Biochemist: A phenylalanine at the very tip of the chain marks one edge of this largely helical site on the protein phosphatase CheZ.

The target is: MEVTPINRDLLLEKAQELIASLESPETSDEQLETQIDEINTFKDNQLFQELGKMTRDIHDSIMKFRMDSRISDLAETDIPDAKDRLEYVITMTEKAANTAMGVIEEGSPVAEKLSTEAGVLKAQWQKFRKRELSADELRSMGKDVETFFDESEVMMSRLLSGFTEILMAQDFQDLTGQIIRQVINLVDEIETNLVELIKIQGETQAKEEPAKEEEMKLDGPQVPGKETSDDVMKGQDDVDDLLASLGF

The starting minibinder, 63 residues long, is: SENQEEGEELVEKYPEFKDEFEEIVEAEETGSLSPIVIKFAYASLFAKIAKFALEKAEEILSQ

Folding the sequences together gives this model.
């Protein structure tokens, strides 16, 4: 319990005034009561300061407990959960990329082959309409048309199946974006909690040091020269060092 | 693109991923991969960076 020291010089002065008043037969009872009341204010002020200190100590203890609980939840639940979700996202986005690449790599030649074959048949058909095909060429075109129809059914089915695969892979994208943003927010929360914990520890240590070493700035040399600016910078430097080690 | 801008910011913080990021940017700018494949490649990279950042934070917390 920290107690503000009573101003003994002022109290002694008031006590001496009371003694002098008591020794004087001219002093009224009202004056004596006023002097006694002045002395009583020393006790009232000490009680309020004790209550104020107790209130601050309780508040500091509650804030430390809440911070310790949050850090435990982060380490035991939130971080492992986020790591599992990120591994899922990484695996599924790589799978989606490979699927899309495969569909495009297989689909492009299929579409080009169909286009080329259709062009060849179109040219032969135009010759047929102009009566420029021999009987053998017409029979060959008929066989090629039959083959083209059969191939086109298979190739179009493959293309449509590939488009469906790409659409299914795209449905996944909103979920991956949500997971990534949630993890970024979790990292920001970790950073905030660590910065706050460092501030709480620095404030607690400063309160203990002044009581212990009389560091009411009377010991300015213990804080490096240019201490006013350096003190702030040292606290900020510790936070900056921690942030850098986190990659911020 | 938006992905390029986001990736540049992240790679500045985590230069370990600079080579992979630059490969994706090159593929995007040259058109060597389709836009949908590029989008998934950025998503995978950003997830890897987020995981790396989280693992570093976890290591610091355990000290």

How do they meet?

Structural biologist: Every structure and binding effect here is computed, not measured. The binder's third helix lies along the target's helices, while its first reaches that phenylalanine, F248.

Biochemist: In the first round, does the binder mutation A43Q push affinity up or down?

Structural biologist: Up, by prediction. In helix 3, alanine only grazes target T93 and I180. Glutamine reaches farther, hydrogen-bonding to target T176 and the backbone of Q173, which probably explains the gain. The pose shifts, and this becomes the working design.

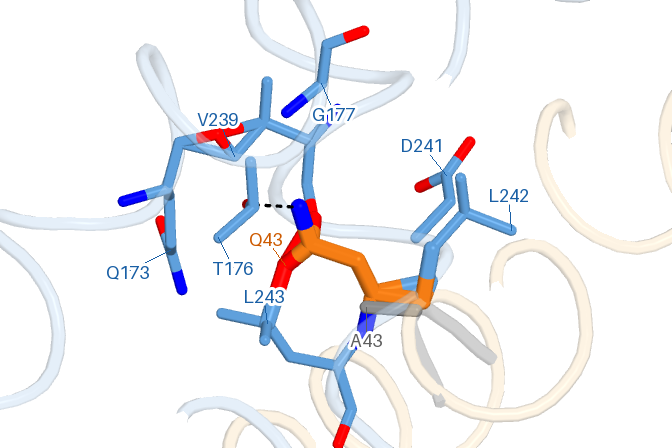
A43Q near target Q173, T176 and G177, with the old side chain overlaid in gray, the new one orange and target residues blue. Throughout, dashed lines are the polar contacts of just the one model drawn; a bond that most other predictions lack is treated as absent in the text.

Biochemist: Is binding diminished in the S34Y/Y42I variant?

Structural biologist: Yes, predicted binding falls sharply. Binder S34, in a loop, brushes target I104, while Y42 in helix 3 has no stable partner. The variant cannot be placed reliably, so neither mutation can be singled out.

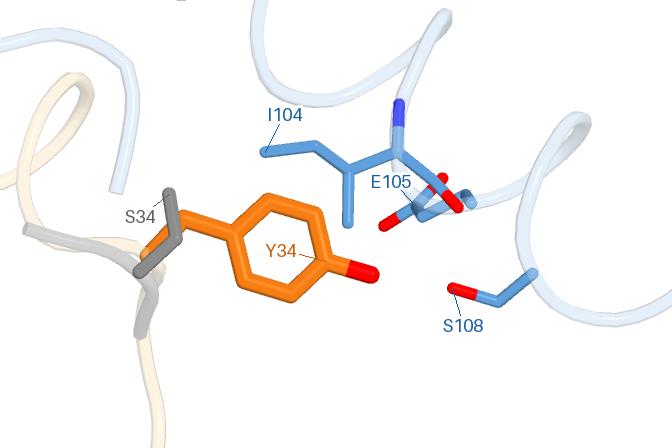
S34Y, overlaid on the earlier pose, near target I104, E105 and S108.

Biochemist: Is K56R predicted to be the better binder?

Structural biologist: No, comparable. This helix 3 lysine makes no lasting contact in the working design, and arginine merely skims target S245, L246 and G247. Lysine stays.

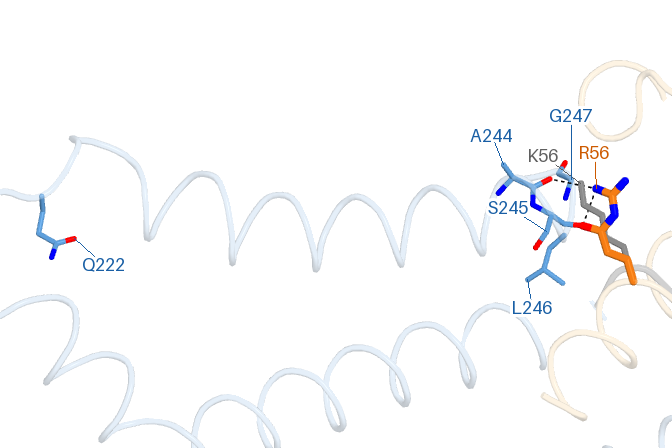
K56R beside target S245, L246 and G247.

Biochemist: Which way does L54Q move affinity?

Structural biologist: Down, in the model. Leucine in helix 3 nestles among target I79, A82, K83, V183 and V187; glutamine keeps only K83, and the pose shifts. A polar amide presumably suits this mostly greasy pocket poorly.

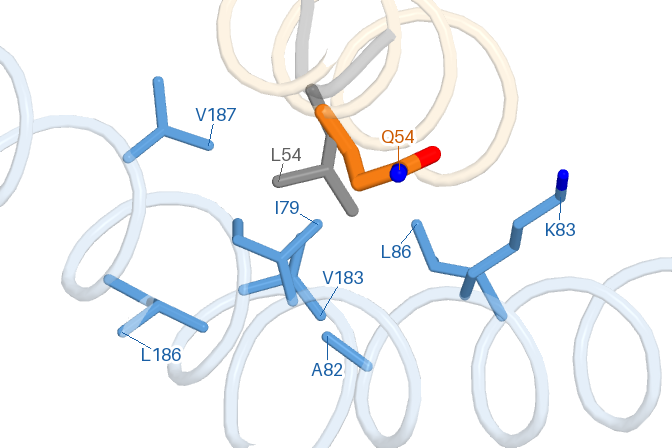
L54Q among target I79, A82, K83, V183 and V187.

Biochemist: Does E6Q weaken binding?

Structural biologist: No, predicted binding is undiminished. Neither side chain at this helix 1 position engages the target steadily, and the mutation is set aside.

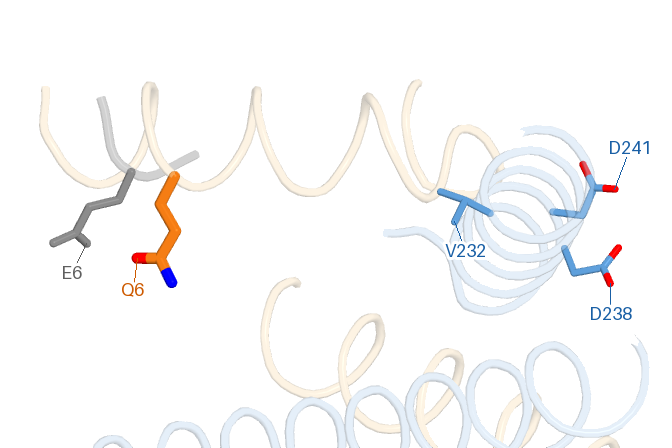
E6Q with target V232, D238 and D241.

Biochemist: Should K39R make a better binder?

Structural biologist: No, it is predicted comparable. Arginine hydrogen-bonds from helix 3 to target Q173, where lysine has no firm contact, but that apparently adds little. It is not kept.

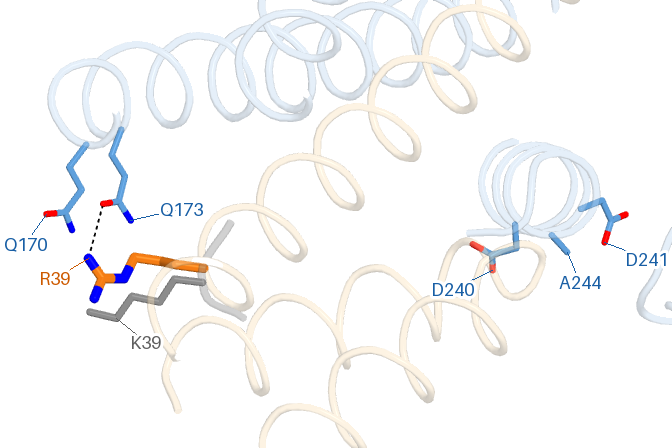
K39R near target Q170 and Q173.

Biochemist: What is your view of K39D/K56R: affinity up or down?

Structural biologist: Up, as computed, and both helix 3 mutations join the working design. Neither lysine holds the target steadily; afterward, D39 just grazes target Q173 and R56 has no regular partner. The pose shifts, bringing binder Q43 against target Q173 and moving binder I36 from target Q170 to I166. K56R alone is neutral, suggesting that K39D or the pairing matters, but their own contacts don't explain why.

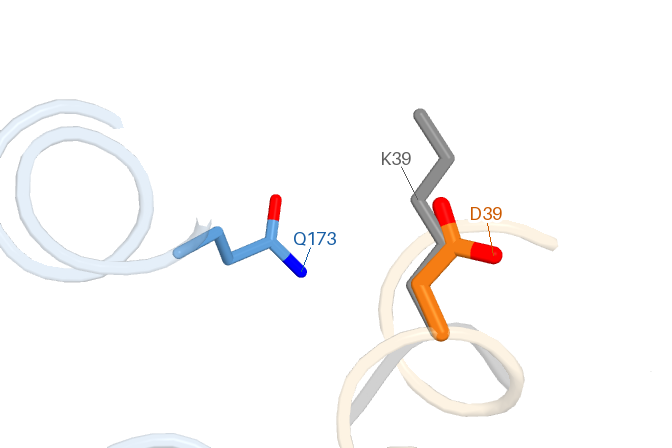
K39D near target Q173, with the old binder overlaid on the new pose.

Biochemist: Is binding diminished with F40L/A57G?

Structural biologist: Yes, by prediction. Binder F40 spreads across target A96, A97, A100, A169, Q170 and Q173, whereas leucine reaches only A96 and A97. Binder A57 rests against target I190; glycine hardly meets it and may loosen helix 3. Either mutation could be responsible.

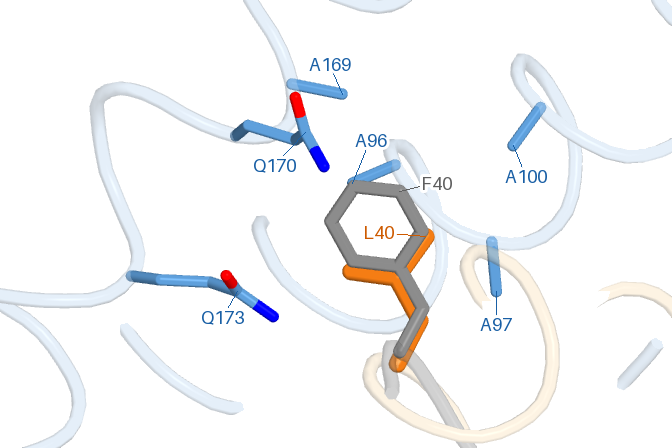
F40L among target A96, A97, A100, A169 and Q173.

Biochemist: Is A50L expected to bind better?

Structural biologist: Yes, predicted better, and it is carried forward. Both side chains contact target L86, V183 and I184 from helix 3, but leucine probably fills that hydrophobic hollow more completely. The pose adjusts too, settling binder Q43 against target I180.

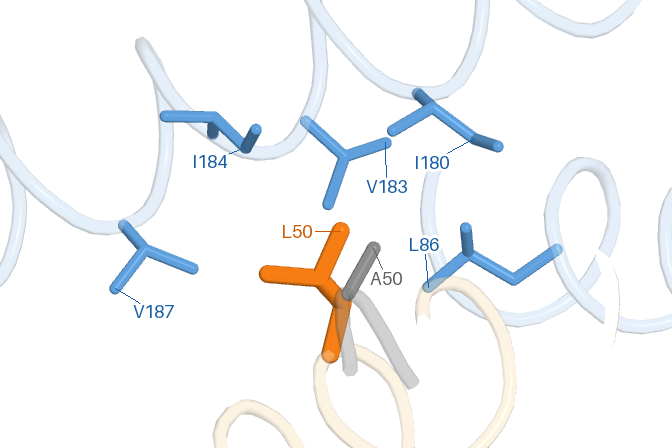
A50L facing target L86, V183 and I184.

Biochemist: Does the reversal D39K raise or lower affinity?

Structural biologist: Neither, the prediction suggests. Lysine leans on target Q173, which aspartate only brushes, while binder R56 and I60 lose target S245 and L246. Aspartate stays, though it seems dispensable in this background.

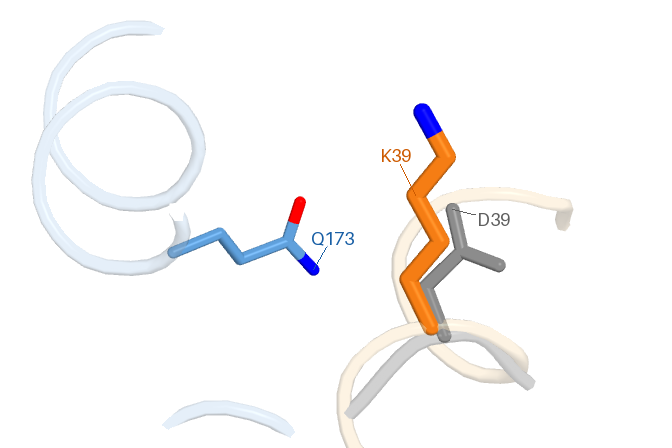
D39K beside target Q173.

Biochemist: Does binding suffer with L50K?

Structural biologist: Yes, the predicted loss is large. Lysine scarcely engages target L86 and V183 and gives up I184, and binder Q43 loses its hydrogen bonds as the pose shifts. The likely cause is the cost of burying a charge among hydrocarbon side chains.

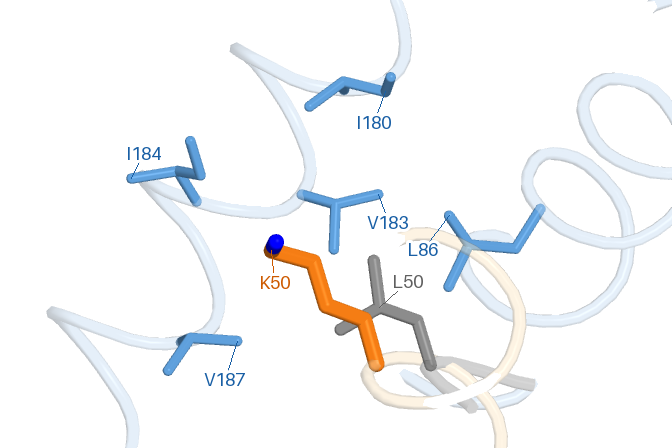
L50K facing target L86, V183 and I184.

Biochemist: Is V37P the better binder in this round?

Structural biologist: No, predicted comparable, so valine remains. Proline keeps valine's contacts with target A100 and M101 and adds I104. It is probably tolerated because it sits near the start of helix 3, where its missing backbone hydrogen matters little.

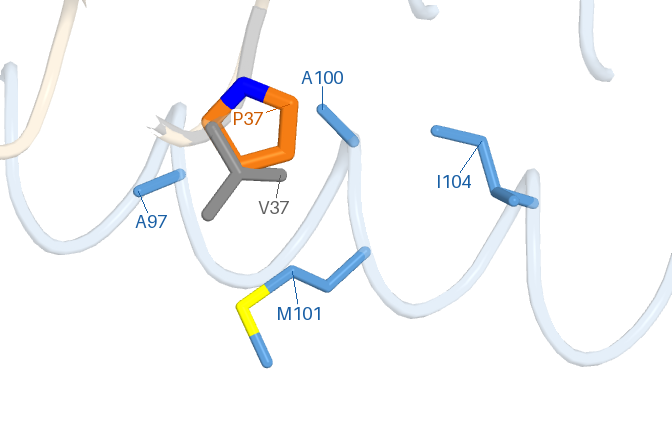
V37P near target A100, M101 and I104.

Biochemist: And S44N, up or down?

Structural biologist: Computed affinity hardly moves, and serine stays. Its hydrogen bond from helix 3 to target E94 gives way to asparagine's bonds with target T93 and the I90 backbone, while binder K48 loses its salt bridge to E94. These changes may cancel.

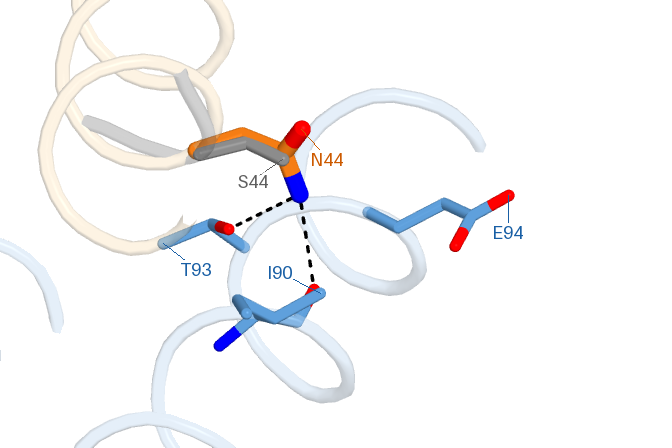
S44N with target I90, T93 and E94.

Biochemist: Is binding reduced in E6F/K51L?

Structural biologist: No, it holds in the model. Phenylalanine in helix 1 settles against target I184, which glutamate only skims. In helix 3, leucine keeps target L86 and gains K83 but forfeits lysine's salt bridge to E87. Neither mutation is adopted.

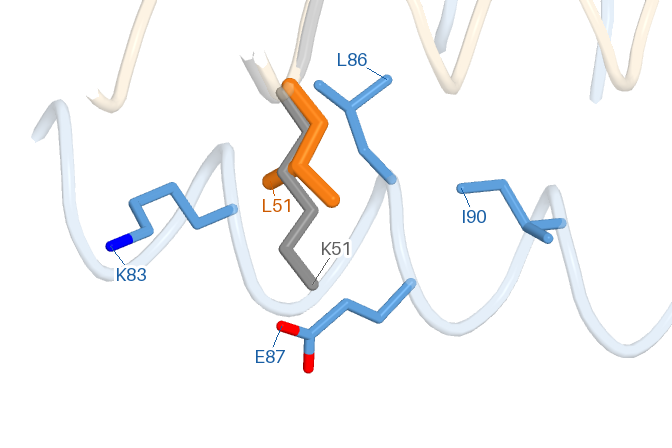
K51L near target K83, L86 and E87.

Biochemist: Does V37G/F40D come out as the better binder?

Structural biologist: No, predicted far worse, with no dependable placement. Binder V37 normally covers target A100 and M101, and binder F40 covers T93, A96, A97, A169 and Q173. Removing both hydrophobic side chains and adding a charge plausibly unseats this end of helix 3, though the effects cannot be separated.

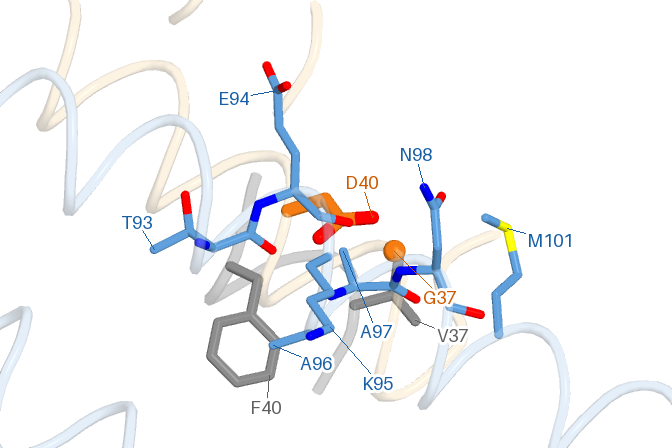
V37G/F40D, overlaid on the earlier pose, near target T93, A96, A97 and M101.

Biochemist: Where does K51E/E58D push affinity?

Structural biologist: In neither direction, by prediction. In helix 3, E51 replaces the salt bridge to target E87 with a like-charge encounter, while D58 preserves glutamate's contact with target I79 and bridge to K83. A new bridge from binder E6 to target R181 may compensate. The working design stands.

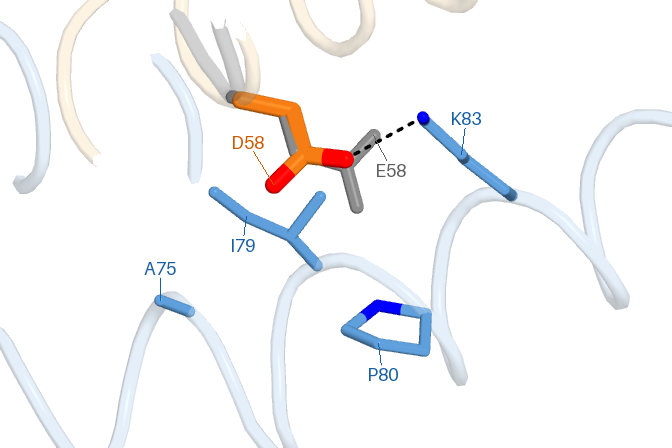
E58D near target I79 and K83.

Biochemist: Which design is best overall?

Structural biologist: The one carrying K39D/A43Q/A50L/K56R, predicted to bind far better than the start, with a confidently modelled interface.

Its sequence is: SENQEEGEELVEKYPEFKDEFEEIVEAEETGSLSPIVIDFAYQSLFAKILKFALERAEEILSQ

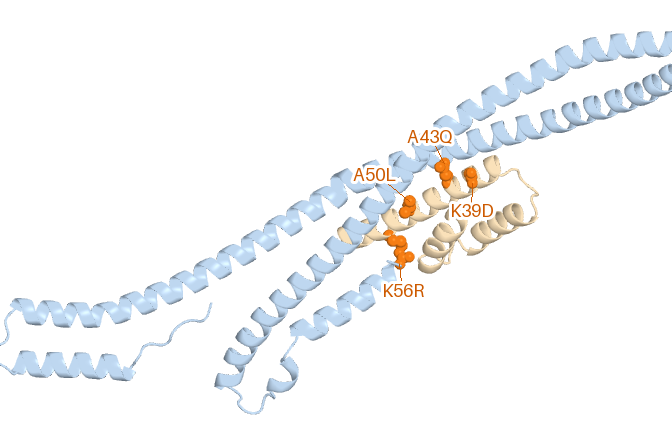
The final complex, with the target pale blue, the binder pale orange and side chains that differ from the start as orange spheres.

Biochemist: So what does this target want from a binder?

Structural biologist: The predictions favor a helix with a substantial hydrophobic face: leucine at binder position 50 against target L86, V183 and I184, and leucine at 54 against target I79, A82 and V187. They also favor glutamine at 43, hydrogen-bonding to target Q173 and T176. An aromatic ring at 40 appears to suit the target's alanine-rich patch, though that evidence comes from paired mutations.

Binder positions 6, 37, 39, 44, 51, 56 and 58 tolerate some variation, and an extra hydrogen bond there need not help. The predictions argue against a charge at 50, a polar side chain at 54, and stripping hydrophobic bulk from 37 and 40 together.